The target is the acyl carrier protein of Nocardioides glacieisoli.

Target sequence: MRPSLTTAGAVPGARLDSALGRDQKSPARKGTSPMDEFLQFVAEIFEVDVSAISPDTRYGEIPEWDSLMHLRLIGEIEERYEVELPLDDASDIQTLRDFYALTQA

Starting nanobody, numbered sequentially along the chain: QVQLQESGGGLVQAGGSLRLSCAASGTRVRDVVMGWYRQAPGKERELVAGILRSGNTVYADSVKSRFTISRDNAKNTVYLQMNSLKPEDTAVYYCAAIEAGRPGGDYWGQGTQVTVSS

Predicted starting complex, target first:
């Protein structure tokens, strides 16, 4: 049986299927900052409500951001922002703000 | 449908080397993020090494300088060269493929056992 990254842990919190709704694929909010758009994108990858994360959220701070998700997050950011993240020193990345900053190179 | 098949595991003495292979079908290894994970008894599965679509690599600190991930796009295969093996490297090693931009785009192999004896 293959393990999957699809299910949130036992921690109570916003789940994607309850918080965001699947029929809301159009993020038509005006005035949303690029950081807010980044966080919404990350929240969709983690399958959490965006209120569960912030620019200061750290690797391992929430159960959804573990080592299984870490590589997926890198790949999804590279695809979305069309960049190559310079991750030879992944220990230098501590927060979502750090990841966002790398997309701006 | 993406399928991954690992091979190359086995029993090796400490200080030895093994090369794991992960043959992929249903996707091209150059189009996805590929990774090696491992799970020792009683422990959570952890990232060992990854290779991004760009070809850039990521390693866990515990395996840096000893392990090398590589990709052969023509054979659609990813490798993990493991040198200077230690008993703490004993685990089931899993290959993973991650199709970015796709919900539920994570795929796993069946795992291959690596056992390092002292």
């Amino acid at each position: 049986m293959r393990p999957s990254l699809t299910t949130a842990g036992a921690v109570p919190g916003a789940r994607l299927d309850s918080a965001l709704g699947r029929d809301q694929k159009s993020p038509a909010r005006k005035g949303t900052s690029p950081m807010d758009e980044f966080l919404q994108f990350v929240a969709e990858i983690f399958e959490v409500d965006v209120s569960a994360i912030s620019p200061d959220t750290r690797y391992g701070e929430i159960p959804e951001w573990d080592s299984l998700m870490h590589l997926r997050l890198i790949g999804e950011i590279e695809e979305r922002y069309e960049v190559e993240l310079p991750l030879d020193d992944a220990s230098d990345i501590q927060t979502l703000r750090d990841f966002y900053a790398l997309t701006q190179a | 449908q993406v399928q991954l098949q690992e091979s190359g595991g086995g029993l090796v003495q400490a200080g030895g080397s093994l090369r794991l292979s992960c043959a992929a079908s249903g996707t091209r290894v150059r189009d996805v993020v590929m990774g090696w994970y491992r799970q020792a008894p009683g422990k959570e599965r952890e990232l060992v090494a990854g290779i991004l679509r760009s070809g850039n690599t990521v390693y866990a600190d515990s395996v840096k300088s000893r392990f090398t991930i590589s990709r052969d796009n023509a054979k659609n295969t990813v490798y993990l060269q493991m040198n200077s093996l230690k008993p703490e490297d004993t685990a089931v090693y899993y290959c993973a493929a991650i199709e970015a931009g796709r919900p539920g785009g994570d795929y796993w192999g069946q795992g291959t056992q690596v056992t390092v004896s002292s």

Every structure and every effect on binding described here is computed rather than measured.

What does N56F, in the nanobody's CDR2, do to the starting design?

It is expected to hurt. N56 hydrogen-bonds to the backbone of target L85, in a loop, whereas the F56 variant cannot be placed reliably on the target. A phenylalanine side chain cannot make that bond, which may explain the loss. The starting design remains the parent sequence, on which the next step builds.

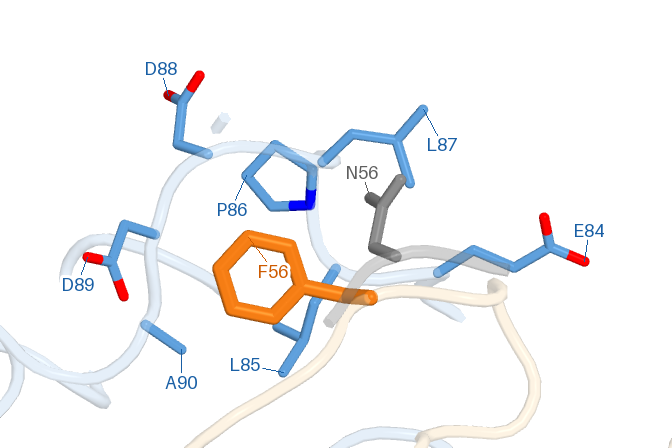
N56F near target E84, L85 and L87, with the old side chain in gray, the new one in orange and target residues in blue. The close-ups each come from a single predicted structure, whose polar contacts are dashed; a bond that most other predictions lack is treated as absent in the text.

How does I98Q, a polar replacement in CDR3, fare?

It ranks worse and is dropped. I98 rests against L71 and R72 on the target's helix, and with glutamine the model finds no dependable binding arrangement. An amide is probably a poor partner for the leucine and the hydrocarbon stem of the arginine.

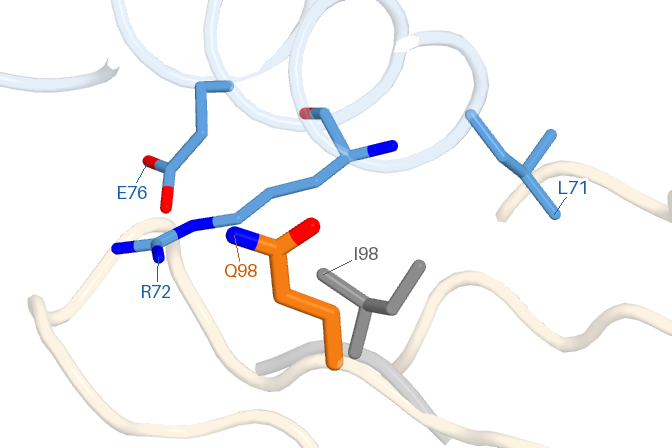
I98Q, overlaid on the parent's pose, with target L71, R72 and E76.

What happens when G35F adds an aromatic ring in CDR1?

The design ranks far worse, and glycine stays. G35 only grazes target L71, and the variant's position is too uncertain to read contacts from. Having no side chain, glycine may leave room for L71 that the ring would take away.

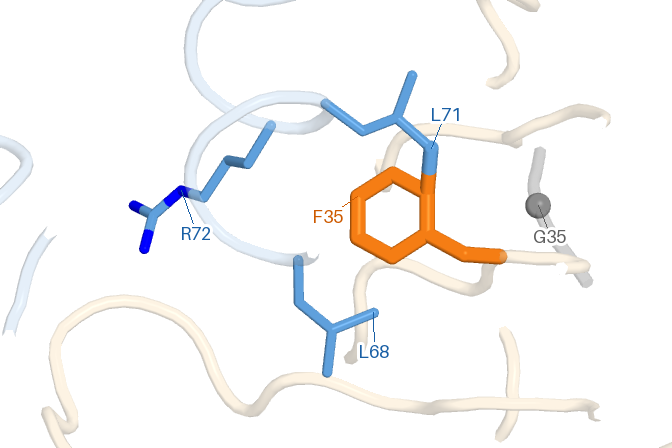
G35F beside target L68, L71 and R72.

And if the same ring goes into CDR2, as L52F?

The modelled interface improves greatly. L52 lies against target I74 and E78, while F52 reaches L71, I74, G75 and L87. The broad ring seems to suit this hydrophobic patch spanning helix and loop, where G75 has no side chain to obstruct it.

The nanobody also shifts. Its N56 gains a hydrogen bond to target E78 and contact with E84, and its E99 gains a backbone hydrogen bond to target R72. Binder S54 and A100 lose their packing against target E84 and E76, respectively. L52F enters the parent sequence.

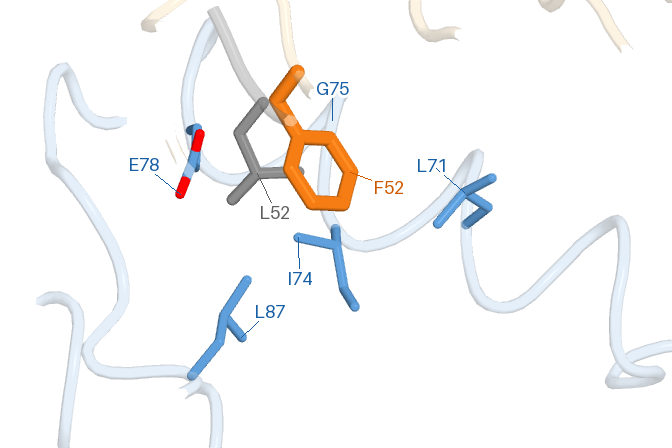
L52F among target L71, I74, G75, E78 and L87.

What comes of enlarging a CDR3 side chain with A100L?

This step is expected to enhance affinity and is carried forward. Alanine hardly reaches target R72 and E76, but leucine settles against G75, E76 and E79. It probably covers more of the helix, since even glutamates offer nonpolar carbons beneath their charged tips.

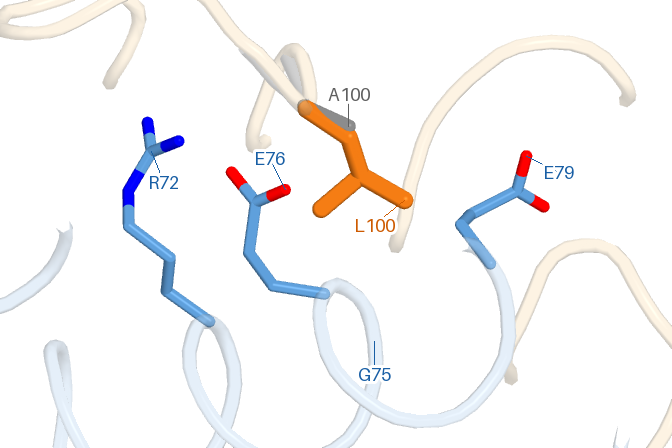
A100L with target R72, G75, E76 and E79.

Does removing a CDR2 side chain through S54G matter?

The ranking hardly moves, so serine stays. Its hydrogen bond to target E78 disappears, and glycine makes no lasting contact. Binder N56 also loses its bond to the target's L85 backbone, while binder G105 gains a backbone hydrogen bond to target R72, perhaps in partial compensation.

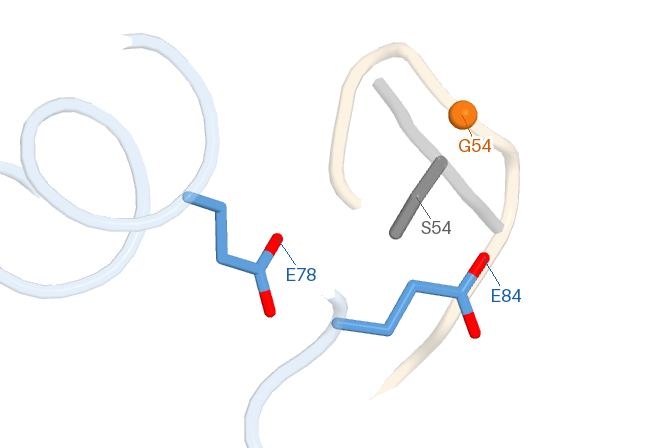
S54G near target E78 and E84.

What about taking away the neighboring positive charge with R53N?

Predicted affinity is essentially unchanged, and the replacement is not kept. R53 leans on target E79 and forms a salt bridge with it, whereas asparagine has no consistent partner. Elsewhere, binder P103 meets target E47 and binder G105 makes a backbone hydrogen bond to target R72. Either these offset the loss or the salt bridge is worth little.

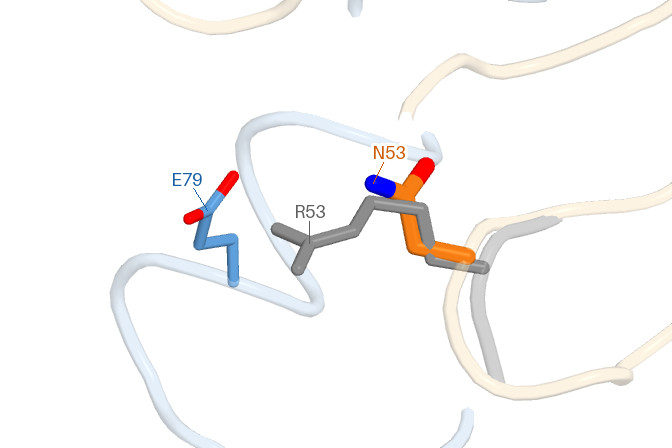
R53N beside target E79.

How does the design respond to V58L, which adds a carbon in CDR2?

The replacement is predicted to stabilize the complex. Valine only brushes target L71 and L87, while leucine sits firmly against L87. Its extra reach plausibly extends the hydrophobic contact that binder F52 makes there. V58L joins L52F and A100L in the parent sequence.

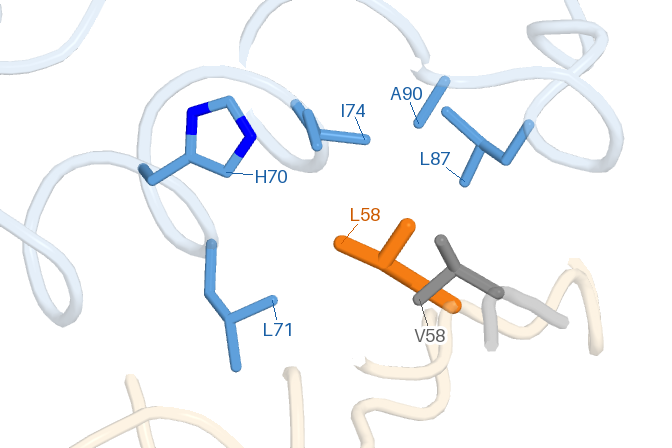
V58L with target L71, I74, L87 and A90.

What is the effect of neutralizing a CDR3 aspartate with D106N?

It ranks about the same, and aspartate is retained. Both side chains lie against target L68, and the salt bridge to target R72 becomes a hydrogen bond. A neutral polar partner apparently serves this arginine about as well as a charged one.

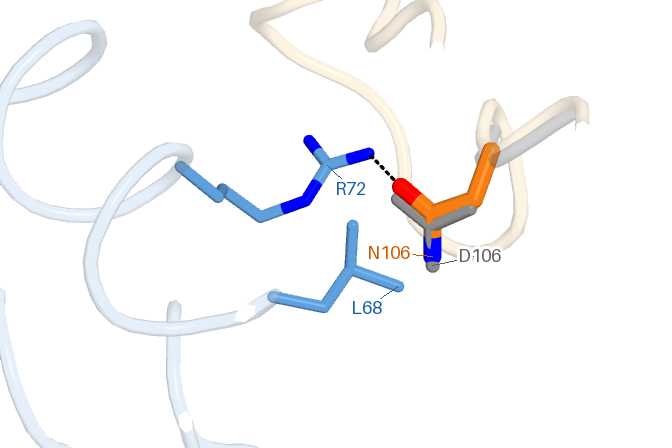
D106N next to target L68 and R72.

Does G104V, a branched residue in place of a CDR3 glycine, change anything?

It is expected neither to help nor to hurt, so the parent sequence stands. Valine, like glycine, makes only glancing contact with target R72, suggesting that the added carbons find little surface to cover.

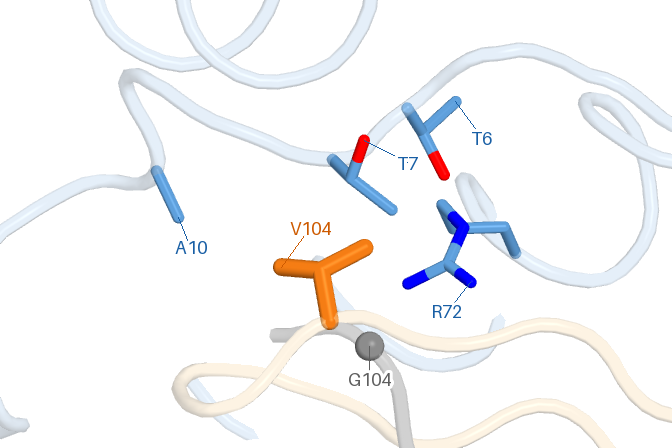
G104V with target T6, T7, A10 and R72.

What if binder position 58 grows again, through L58F?

The modelled interface is about as good as before, and leucine stays. Close contact with target L87 gives way to a light touch on L87 and A90. With leucine ahead of valine and level with phenylalanine, bulk beyond leucine seems to add nothing.

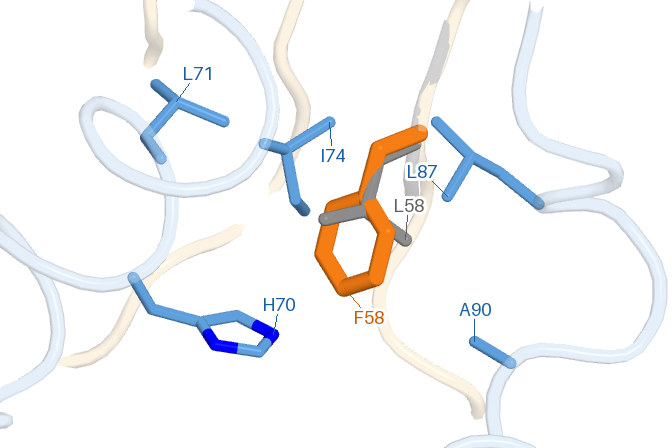
L58F near target H70, I74, L87 and A90.

How does a flexible, polar side chain do in CDR1, as G35Q?

It is predicted to destabilize the complex severely and is discarded. Glutamine presses against target L71, which glycine only skims, but binder V33 loses its contact with L71. Binder Y37 also loses both its packing against target S67 and its hydrogen bond to that residue's backbone. Since phenylalanine also fares very poorly here, crowding is a likelier cause than polarity.

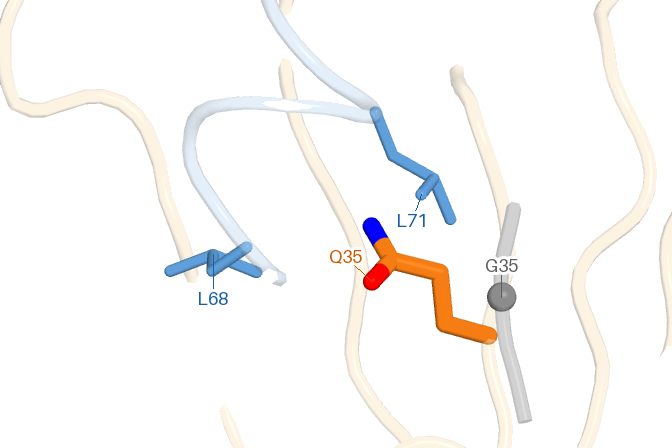
G35Q beside target L68 and L71.

What does the adjacent CDR1 replacement M34L bring?

The design ranks level with the parent sequence, which keeps methionine. Either residue scarcely meets target L71. This position usually points into the nanobody's own core, which may be why a conservative exchange matters so little.

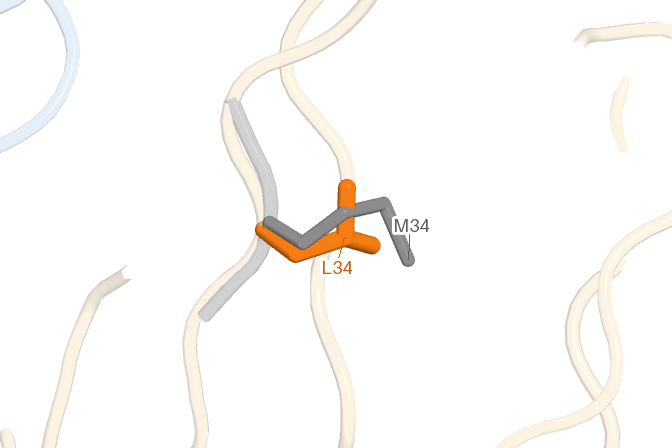
M34L, with no target residue close enough to be drawn.

What follows from putting a positive charge into CDR3 with P103R?

No real change in affinity is expected, and proline remains. Arginine preserves proline's contact with target E47 and adds a salt bridge to it. The cost of taking charged groups out of water, or of losing proline's rigidity, could cancel that attraction.

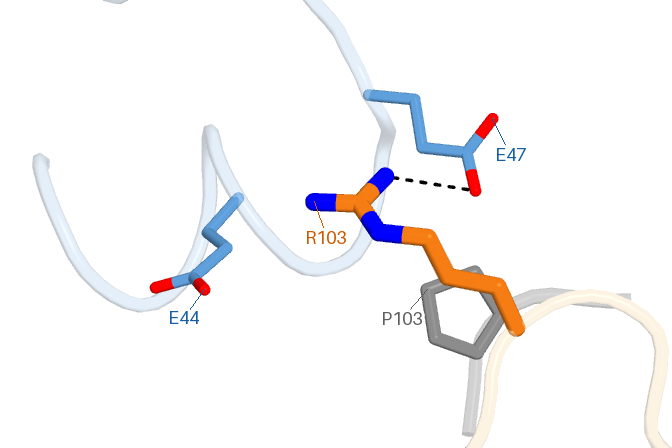
P103R with target E44 and E47.

How does I98L, an exchange of isomers in CDR3, compare?

Predicted stability holds steady, and the replacement is not adopted. Leucine covers the same target residues as isoleucine, namely L68, L71 and R72, and binder G105 picks up a backbone hydrogen bond to R72. Taken with the earlier I98Q, this suggests that hydrophobic character matters more here than exact branching.

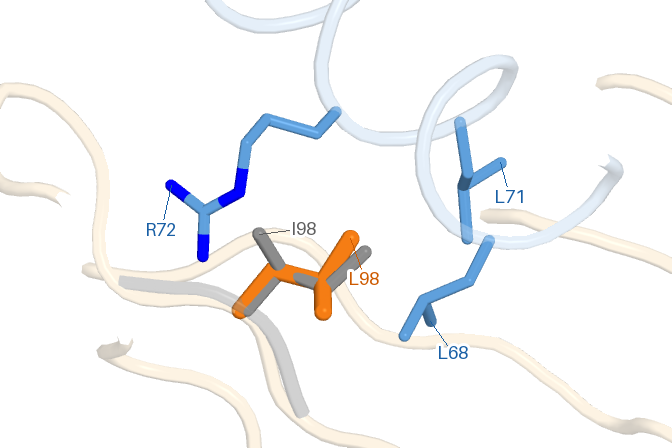
I98L against target L68, L71 and R72.

And what of G105N, further along CDR3?

This step leaves the ranking much as it was, so glycine is kept. A faint contact with target R72 becomes a backbone hydrogen bond. Glycine makes such a bond in several other variants, so it does not appear to need asparagine.

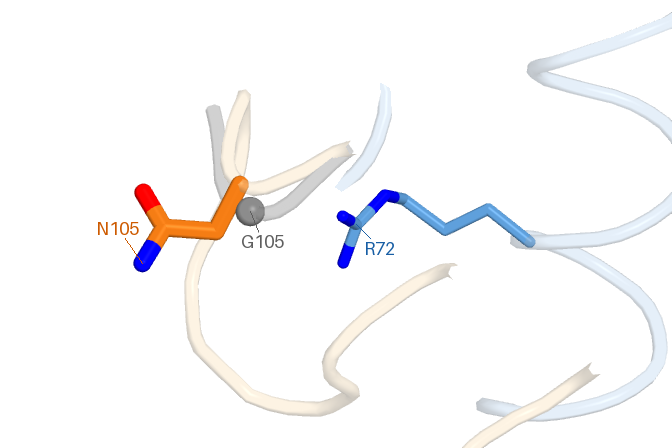
G105N near target R72.

What happens when F52N trades the CDR2 ring for a small amide?

The modelled interface deteriorates, and phenylalanine stays. Asparagine hydrogen-bonds to target E78 but gives up the ring's contacts with L71, I74, G75 and L87. Binder S54 and N56 lose their own bonds to E78, binder L47 loses its packing against L71, and binder D61 comes near the like-charged target D89.

Binder N56 does gain a hydrogen bond to target E84, and binder K64 meets target D88. These gains seem too small to make up for the uncovered hydrophobic patch.

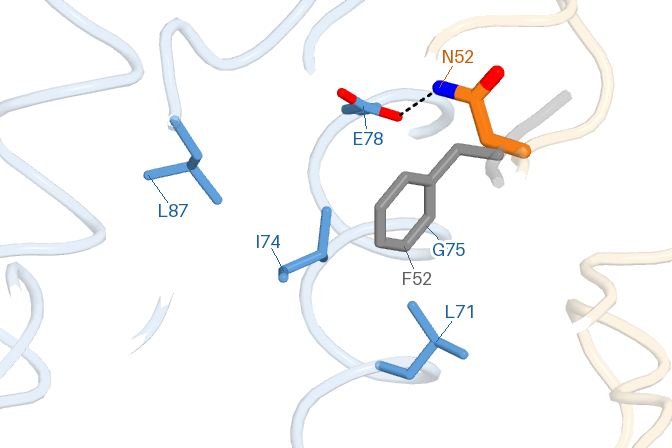
F52N among target L71, I74, G75, E78 and L87.

How does V33N, a polar residue of similar size in CDR1, turn out?

It is expected to reduce affinity and is set aside. Valine nestles against target L71, whereas asparagine hydrogen-bonds to that residue's backbone, and binder Y37 loses its packing against L71 too. Nonpolar cover for this leucine is probably worth more than the new bond.

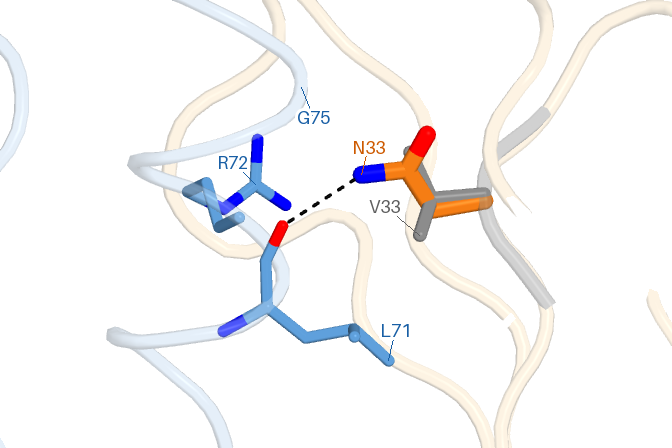
V33N with target L71, R72 and G75.

Which design ranks best overall?

It is the one carrying L52F, V58L and A100L. It ranks far better than the starting nanobody, and its interface is predicted with confidence.

Final sequence: QVQLQESGGGLVQAGGSLRLSCAASGTRVRDVVMGWYRQAPGKERELVAGIFRSGNTLYADSVKSRFTISRDNAKNTVYLQMNSLKPEDTAVYYCAAIELGRPGGDYWGQGTQVTVSS

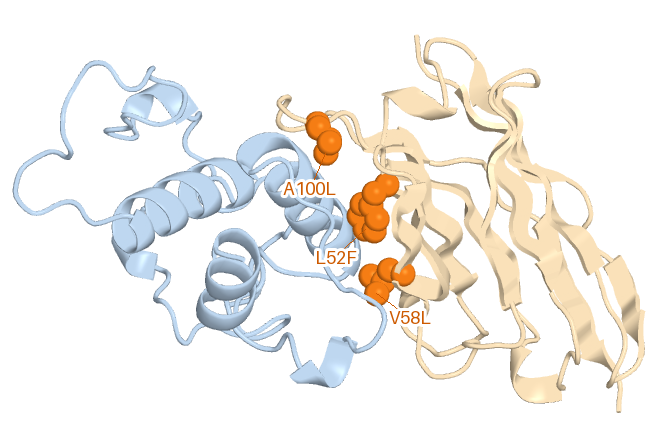
The whole final complex, with the target in pale blue, the binder in pale orange and the side chains from L52F, V58L and A100L as orange spheres.

What does this target want from a binder?

The predictions favor well-fitted hydrophobic cover over the target's helical L68, L71, I74 and G75 and its loop residue L87. On the binder, that means an aromatic ring at 52, a side chain with leucine's reach at 58, and leucine at 100 to extend along G75 and E76. They also favor aliphatic residues at 33 and 98, which surround target L71 together with framework residues Y37 and L47. Binder W108 adds cover for target L68, though none of these framework positions is varied here.

Polar contacts border this patch. The predictions favor keeping binder N56, which bonds to target E78 and the L85 backbone, while CDR3 makes backbone hydrogen bonds to target R72 and E76. Charge pairing appears less important, since removing a salt bridge at binder position 53 or 106, or adding one at 103, leaves the ranking about the same.

The predictions argue against polar amides at binder positions 33, 52 and 98, even where they add a hydrogen bond, and against phenylalanine at 56. Most strongly, they disfavor bulk at 35, where glycine seems to leave the space that target L71 needs.